# Changing a nanobody's interface with an HPr family protein

The target is a phosphotransferase system HPr family protein from Bacillaceae.

Target sequence: MSNKLESTATIQLEEKTYFDNLKMVARRANRYESYIVLESESKTVNGKSILGLSSFLRPSENVTLRAIGHDSRQAVQDIKHLFTHV

Starting nanobody, numbered sequentially along the chain: EVQLVESGGGLVQPGGSLTLSCAASGFTFSNYAMAWYRQAPGKKRELVAFIRDNGYPDYMDSVKGRFTISRDNAKNSVYLQMNSLRAEDTAVYYCAAYRRSDGARSWGQGTLVTVSS

In silico complex, binder last:
Amino acid sequence: MSNKLESTATIQLEEKTYFDNLKMVARRANRYESYIVLESESKTVNGKSILGLSSFLRPSENVTLRAIGHDSRQAVQDIKHLFTHV
Amino acid sequence: EVQLVESGGGLVQPGGSLTLSCAASGFTFSNYAMAWYRQAPGKKRELVAFIRDNGYPDYMDSVKGRFTISRDNAKNSVYLQMNSLRAEDTAVYYCAAYRRSDGARSWGQGTLVTVSS
């Protein structure tokens, strides 16, 4: 079933892993045509922007990775692993 | 402040057509991606159509060929042309705007579309 326009994954942010990998997250996200964001209860950031990612400081919060576009499922699967395994 | 106002909803028979409009204000419209979502009673809100700031559209599979999203940056407006409507298209339709700098999503208040005999 590959007909979703929007794909999401819930991610538990680990602060050290997040800040260590900001460049890689932005680089990986920029390989996809999908629009990519990270969302918490109070904040969203552009997943393709290092500046946006650097301001996203809620290490203990569950966060939604959201991608919109024809490659959204691959984008979510590829990018979510950058938060759980260094 | 982002403001989004939807219009054009109503009652229509199966097979009919409607055009939804969303007027935007309070931001530089040309730097935003725009979307239409819908929410039927008792269901989760779902993304129907998405149009990037450069005008490139994407659609959920069930509406491809029937719905067309478009934008008019001069009028700060996004449109959803809905053709060949079906009962399953009955929902409140929401306009959404995505700010490119931070991905922030803003919502309109919705417009009801009812497809019924």
């Amino acid at each position: 079933m590959s007909n979703k326009l929007e794909s999401t994954a819930t991610i538990q942010l680990e602060e050290k892993t997040y800040f260590d990998n900001l460049k890689m997250v932005a680089r990986r996200a920029n390989r996809y045509e999908s629009y990519i964001v990270l969302e918490s209860e109070s904040k969203t950031v552009n997943g393709k922007s290092i500046l946006g990612l650097s301001s996203f400081l809620r290490p203990s919060e569950n966060v939604t990775l959201r991608a919109i576009g024809h490659d959204s499922r691959q984008a979510v699967q590829d990018i979510k692993h950058l938060f759980t395994h260094v | 402040e982002v403001q989004l106002v939807e219009s054009g909803g109503g009652l229509v028979q199966p097979g009919g057509s409607l055009t939804l409009s969303c007027a935007a204000s309070g931001f530089t419209f040309s730097n935003y991606a725009m979307a239409w979502y819908r929410q039927a009673p008792g269901k989760k809100r779902e993304l129907v159509a998405f149009i990037r700031d450069n005008g490139y559209p994407d659609y959920m599979d069930s509406v491809k060929g029937r719905f067309t999203i478009s934008r008019d940056n001069a009028k700060n407006s996004v449109y959803l042309q809905m053709n060949s409507l079906r009962a399953e298209d009955t929902a409140v339709y929401y306009c959404a705007a995505y700010r490119r700098s931070d991905g922030a999503r803003s919502w309109g208040q919705g417009t009801l579309v009812t497809v019924s005999s």

All structures and binding effects here come from computation, not experiment.

## CDR2 and CDR3 against the target's strands

Q: The binder's Asp58, in CDR2, rests against target Leu5, while its Gly103, in CDR3, grazes target Tyr35, Val37 and Thr44. What do Asp58Asn and Gly103Phe do together?

A: The pair is predicted to be deleterious and is dropped. No reliable bound structure emerges, so crowding by the new ring and loss of the negative charge are only possible explanations.

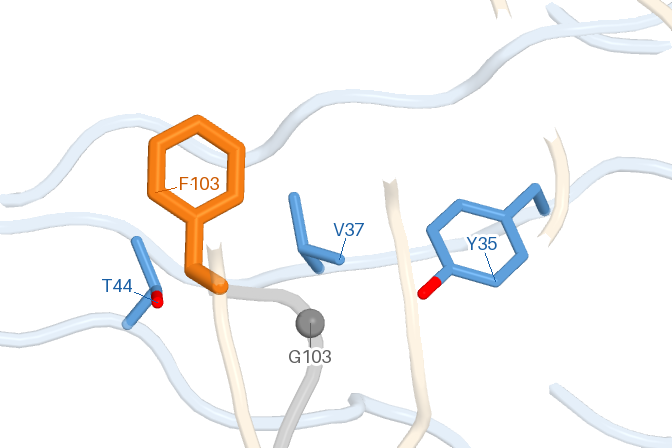
Gly103Phe is overlaid on the earlier pose, with the old residue gray, the new one orange and target Tyr35, Val37 and Thr44 blue. These views use one predicted model apiece and draw its polar contacts as dashes; some don't hold up in repeat predictions, and the text doesn't count them.

Q: The binder's Asn54 has no stable contact, Tyr98 lies against target Tyr35 and Ile68, and binder Arg105 sits near the similarly charged target Arg66. How do Asn54Pro, Tyr98Phe and Arg105Glu fare?

A: This step is predicted to be deleterious, and the starting design stays. The binding position becomes uncertain. Glutamate should relieve repulsion from target Arg66, but nearby target acids may oppose it, or proline may distort CDR2.

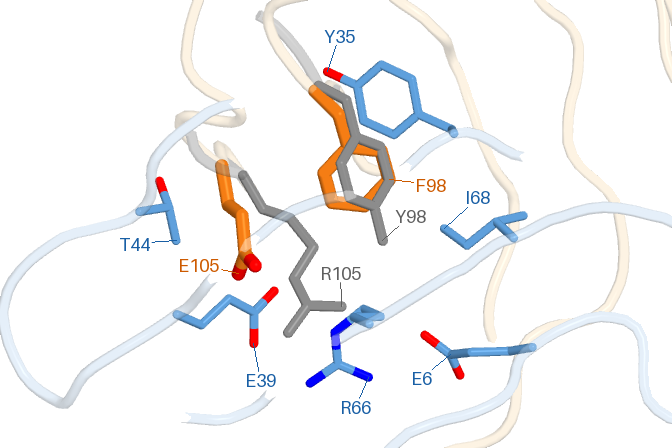
Tyr98Phe and Arg105Glu are overlaid on the earlier pose near target Glu6, Tyr35, Glu39, Arg66 and Ile68.

Q: In CDR2, Tyr59 only brushes target Leu5. What if Tyr59His accompanies Tyr98Phe, which removes the hydroxyl from the ring beside target Tyr35 and Ile68?

A: The combination is predicted to be beneficial, and both changes carry forward. Each new residue keeps its predecessor's contacts. Binder Arg105 now leans on target Arg66, while binder Asp61 loses its packing against target Asn3. Phenylalanine may suit this largely nonpolar patch better, but neither change is tested alone.

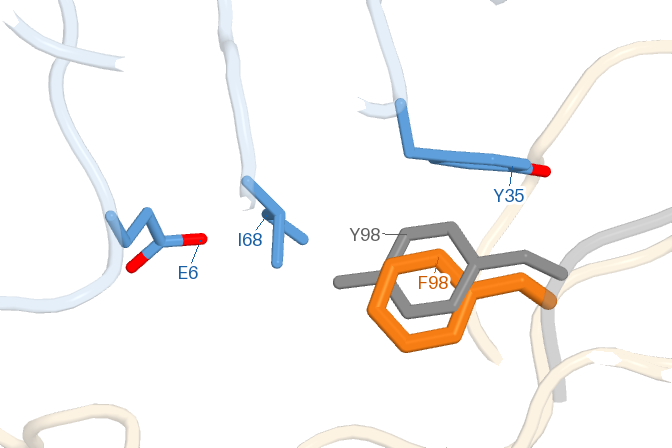
Tyr98Phe is shown with target Glu6, Tyr35 and Ile68.

Q: The binder's Gly103 still skims target Tyr35, Val37 and Thr44. How does Gly103Arg alone compare with the best design so far?

A: It is predicted to be strongly deleterious, so glycine stays. The variant has no dependable placement. With the rest of CDR3 as it stands, a long, charged side chain may be hard to accommodate.

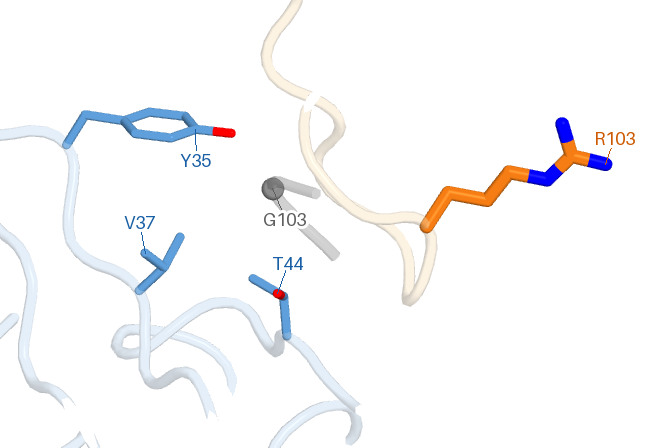
Gly103Arg is overlaid on the earlier pose beside target Tyr35, Val37 and Thr44.

## Around target Leu5, Tyr35 and Ile68

Q: In CDR2, Phe50 presses against target Tyr35 and Ile68, and the binder's Asp58 meets target Leu5. What follows from Phe50Lys with Asp58Ile?

A: A strongly deleterious effect is predicted, and neither is kept. No clear complex forms in the model. Placing a charge where a ring covered nonpolar surface is a plausible cost, though Asp58Ile may contribute.

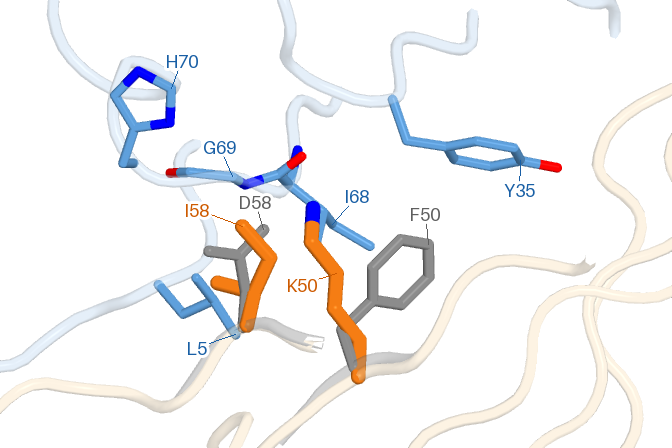
Phe50Lys and Asp58Ile are overlaid on the earlier pose near target Leu5, Tyr35 and Ile68.

Q: Asp58Glu lengthens the binder's side chain at target Leu5, Phe98Asp replaces its ring at target Tyr35 and Ile68, and Ala104Val enlarges a residue grazing target Thr44. What is their joint effect?

A: They are predicted to be strongly deleterious and are discarded. The new contacts are uncertain, but burying aspartate against a nonpolar patch would probably be costly.

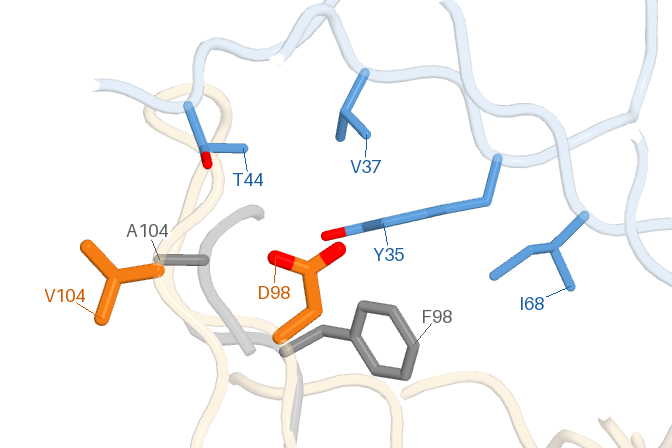
Phe98Asp and Ala104Val are overlaid on the earlier pose near target Tyr35, Val37, Thr44 and Ile68.

Q: In CDR2, Asp53 and Asn54 lack lasting target contacts, and His59 lightly touches target Leu5. What happens with Asp53Asn, Asn54Asp and His59Tyr?

A: The step is predicted to be strongly deleterious, so His59 and the other two remain. The binder cannot be placed reliably, and these sparse contacts do not explain so large a loss.

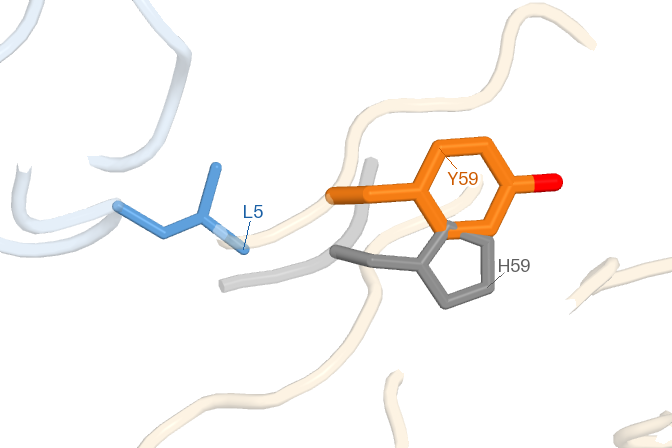
His59Tyr is shown beside target Leu5.

Q: Arg99, in CDR3, makes only glancing contact with target Tyr35. What does Arg99Thr do?

A: This single change is predicted to be strongly deleterious and is dropped. It leaves no trustworthy pose. Arginine's direct contact explains little, so it may instead support the loop's shape.

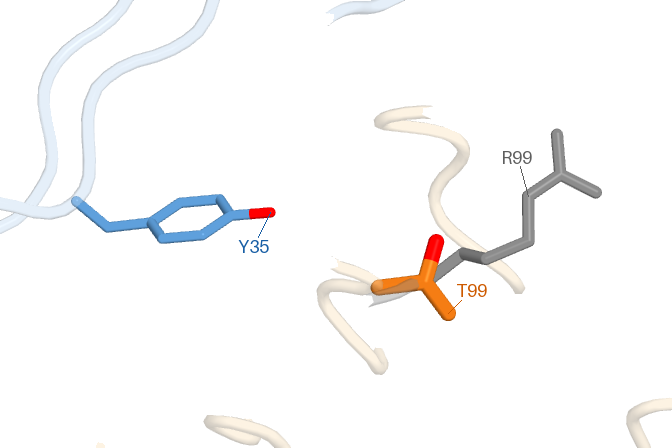
Arg99Thr is shown beside target Tyr35.

Q: Asp58Thr and Phe98Ile put branched side chains where the binder meets target Leu5 and the target's Tyr35–Ile68 patch, respectively. How does the design respond?

A: The predicted effect is strongly deleterious, and both are set aside. No bound arrangement is convincing. Isoleucine is nonpolar but may miss the broad contact a flat ring offers, although losing Asp58 could also matter.

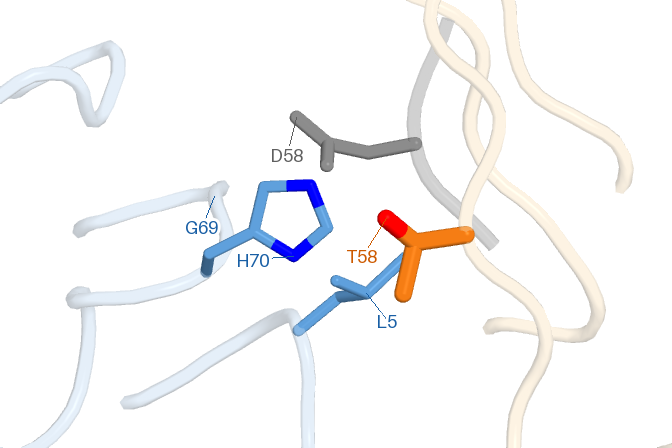
Asp58Thr is shown with target Leu5, Gly69 and His70.

## Around target Arg66, Thr44 and Glu33

Q: Binder Arg105 forms a salt bridge with target Glu6 while lying against target Arg66. What if Arg105Ser joins Asp58Ser, at the contact with target Leu5, and Arg99Tyr, at the faint contact with target Tyr35?

A: Together they are predicted to be strongly deleterious, and none is retained. The complex is poorly defined. Serine cannot form the salt bridge, which may account for part of the loss.

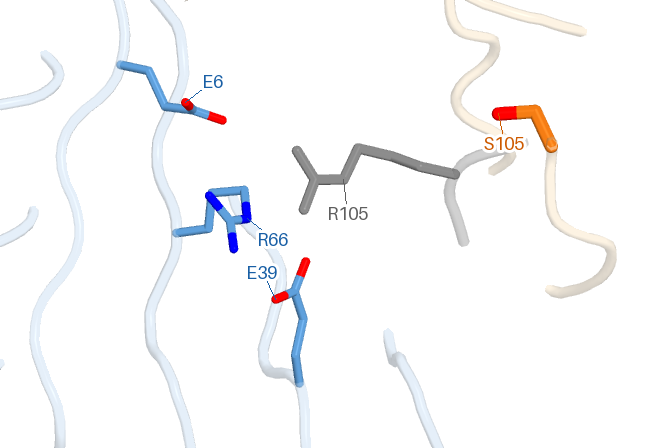
Arg105Ser is overlaid on the earlier pose near target Glu6, Glu39 and Arg66.

Q: The binder's Asp102 rests on target Thr44, and its Arg105 engages target Glu6 and Arg66. What comes of Asp102Lys with Arg105Trp?

A: This pair is predicted to be deleterious and is not kept. The binder shifts: its Lys102 makes a backbone hydrogen bond with target Asn46, and its Trp105 covers target Val37, Thr44 and Ile68. Binder Ala33, Arg99 and Arg100 also gain contacts. However, the salt bridge disappears, binder Leu47 leaves target Ile68, and binder Arg52 loses its hydrogen bond to target Glu33. Those losses may outweigh the gains.

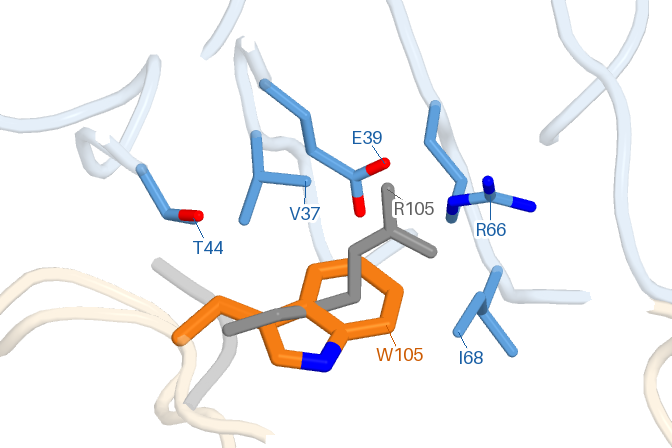
Arg105Trp is shown near target Val37, Thr44, Arg66 and Ile68, with the old binder overlaid on the new pose.

Q: The binder's Arg52, in CDR2, hydrogen-bonds to the backbone of target Glu33, and its Arg99 brushes target Tyr35. How do Arg52Lys and Arg99Ser fare?

A: They are predicted to be deleterious, so both arginines stay. Lys52 preserves the hydrogen bond, while Ser99 has no persistent contact. Given the Arg99Thr result, position 99 is a reasonable suspect, though lysine may also be an imperfect substitute.

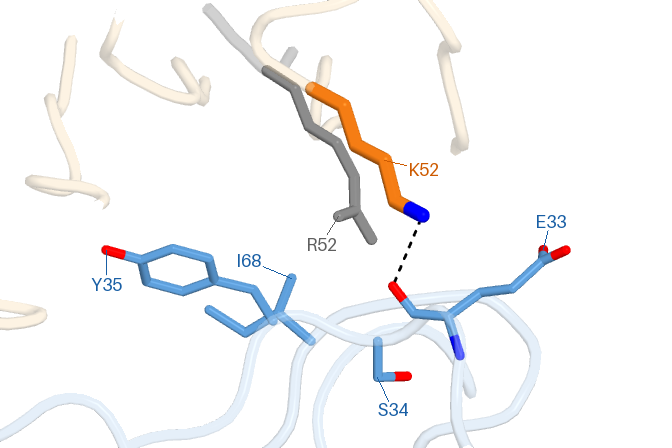
Arg52Lys is shown with target Glu33, Ser34, Tyr35 and Ile68.

Q: Arg52Leu replaces the binder residue bonded to target Glu33, and Ala104Gln extends one just reaching target Thr44. What is the result?

A: The changes are predicted to be strongly deleterious and are discarded. No secure pose is found. Leucine's side chain cannot donate the hydrogen bond, and glutamine may crowd the target strand.

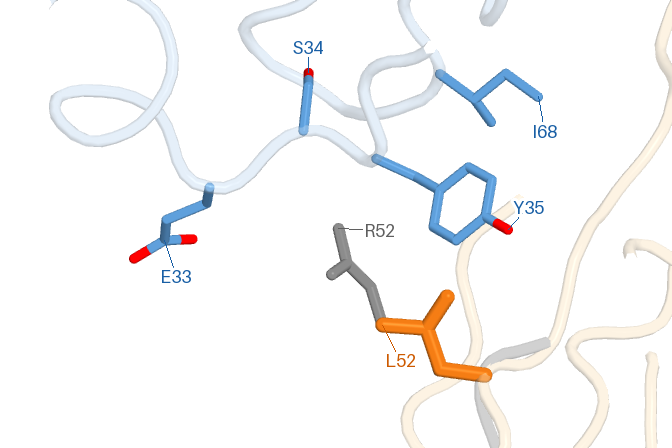
Arg52Leu is overlaid on the earlier pose near target Glu33, Ser34, Tyr35 and Ile68.

## CDR3 and its surroundings

Q: The binder's Asp58 contacts target Leu5, and its Gly103 grazes target Tyr35, Val37 and Thr44. What do two aromatic changes, Asp58Tyr and Gly103Phe, bring?

A: The prediction is strongly deleterious, leaving the best design so far unchanged. The placement is unreliable, and excess bulk at either site is a possible cause.

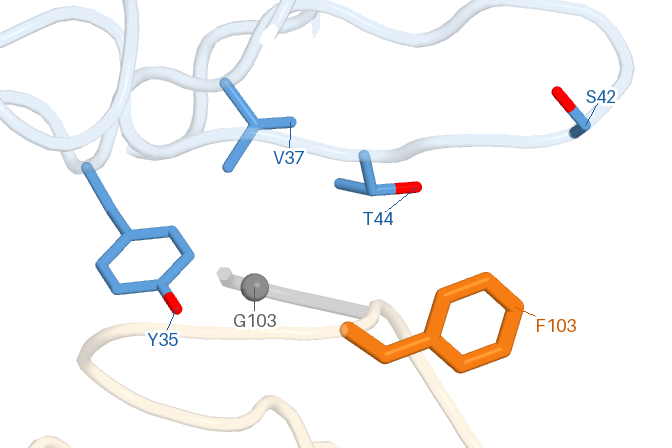
Gly103Phe is overlaid on the earlier pose near target Tyr35, Val37, Ser42 and Thr44.

Q: Binder Phe98 sits against target Tyr35 and Ile68. What does Phe98Ser do alone?

A: Serine is predicted to be strongly deleterious, so phenylalanine stays. Although the new contacts cannot be read, this step isolates position 98 and suggests that a small polar group cannot replace the ring's packing.

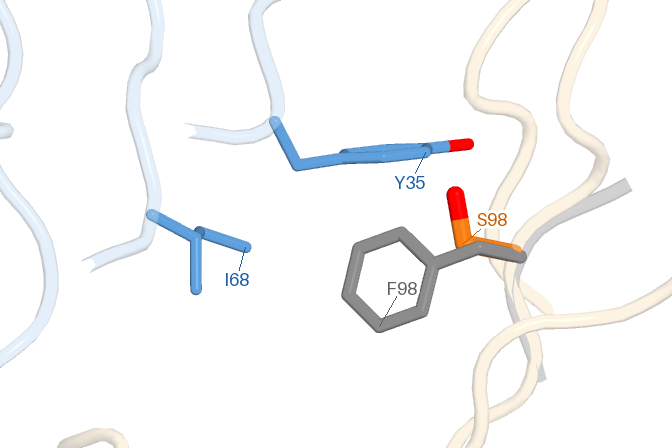
Phe98Ser is overlaid on the earlier pose beside target Tyr35 and Ile68.

Q: The binder's Arg52 bonds to target Glu33, its Asp102 lies on target Thr44, and its Gly103 skims target Tyr35, Val37 and Thr44. What about Arg52Leu, Asp102Thr and Gly103Ile?

A: This set is predicted to be strongly deleterious and is dropped. The model settles on no clear pose. The missing hydrogen bond may matter, and two side chains branching near the backbone may restrict CDR3.

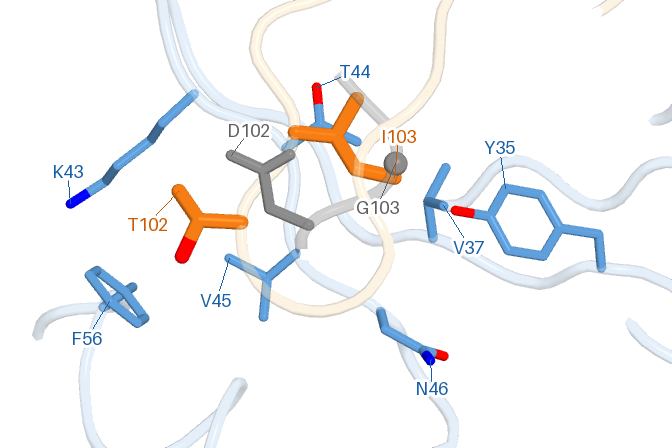
Gly103Ile and Asp102Thr are shown with target Tyr35, Val37, Lys43, Thr44, Val45 and Asn46.

Q: Neither Tyr56 in CDR2 nor Arg100 in CDR3 holds a consistent contact, and binder Gly103 skims target Tyr35, Val37 and Thr44. What about Tyr56Lys, Arg100Ile and Gly103Arg?

A: This set is predicted to be beneficial, and all three carry forward. The binder's Lys56 brushes target Glu33, and its Ile100 nestles against target Thr44 and Val45. Binder Ser101 and Arg103 both form backbone-to-backbone hydrogen bonds with target Thr44. Binder Ala33 and Phe98 gain packing against target Tyr35 and Arg66, respectively.

Gly103Arg alone is predicted to be strongly deleterious, so context matters. Ile100 may help the loop lie along the target strand in a way that accommodates Arg103, but no single change can take the credit.

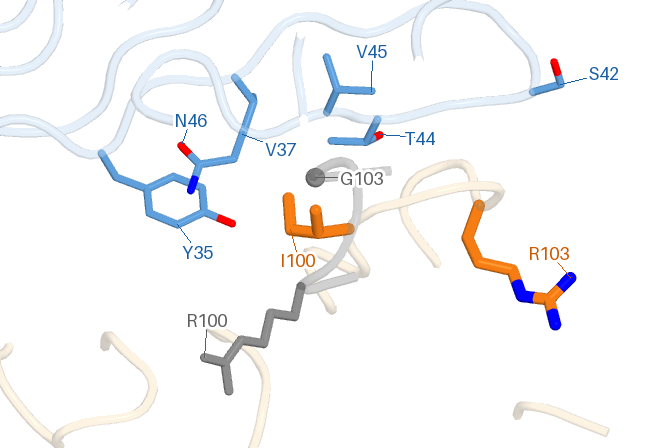
Gly103Arg and Arg100Ile are shown near target Tyr35, Val37, Thr44 and Val45, with the old binder overlaid on the new pose.

Q: Binder Arg103 now pairs with target Thr44 through backbone hydrogen bonding. What does Arg103Ile do?

A: Isoleucine is predicted to be strongly deleterious, and arginine remains. The binding position is no longer clear. Even a backbone contact can depend on the side chain, and isoleucine's branching may disfavor the loop shape required.

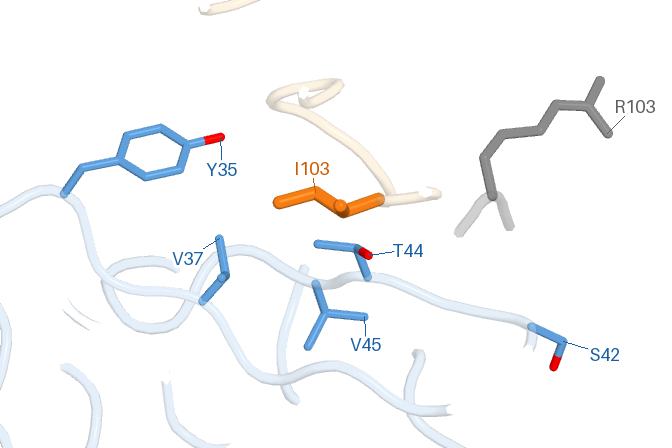
Arg103Ile is overlaid on the earlier pose near target Tyr35, Val37, Ser42, Thr44 and Val45.

Q: Binder Asp102 now only grazes target Ser42 and Lys43. What does Asp102Glu do?

A: The change is predicted to be beneficial and is kept. Glu102 lightly touches target Ser42 and Thr44, while binder Ile100 gains packing against target Asn46. The longer acid may let the loop settle better, since its own contacts explain little.

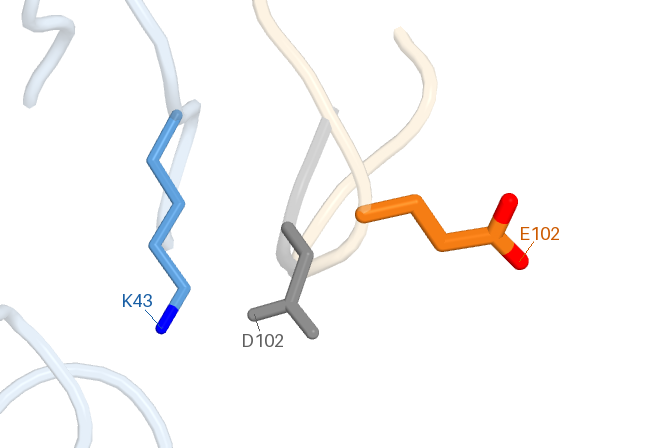
Asp102Glu is shown beside target Lys43.

## The whole interface

The best design overall carries Tyr56Lys, Tyr59His, Tyr98Phe, Arg100Ile, Asp102Glu and Gly103Arg. Together they are predicted to be strongly beneficial relative to the start, with moderate confidence in the modelled interface.

Final sequence: EVQLVESGGGLVQPGGSLTLSCAASGFTFSNYAMAWYRQAPGKKRELVAFIRDNGKPDHMDSVKGRFTISRDNAKNSVYLQMNSLRAEDTAVYYCAAFRISERARSWGQGTLVTVSS

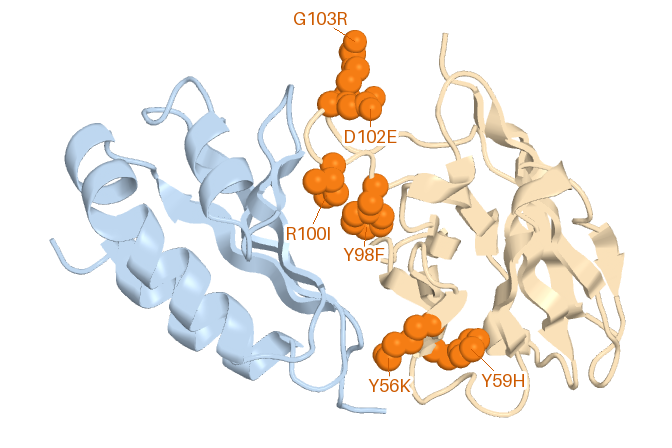
The final complex shows the target in pale blue and the binder in pale orange, with changed side chains as orange spheres.

The predictions favor aromatic rings at binder positions 50 and 98 over target Tyr35 and Ile68, flanked by the binder's nonpolar Ala33 and Leu47. Around this patch, binder Tyr37 hydrogen-bonds to target Glu6, binder Arg52 donates a hydrogen bond to target Glu33's backbone, and binder Arg105 now forms a salt bridge with target Glu39. Binder Asp58 stays against target Leu5, though it is never changed alone.

Along target residues 42 to 46, the favored CDR3 combines nonpolar Ile100, acidic Glu102 and backbone pairing through Ser101, Arg103 and Ala104. The predictions argue against small or charged residues in place of the rings, against replacing Arg99, and against isoleucine at binder position 103. They favor arginine there only alongside its accompanying changes.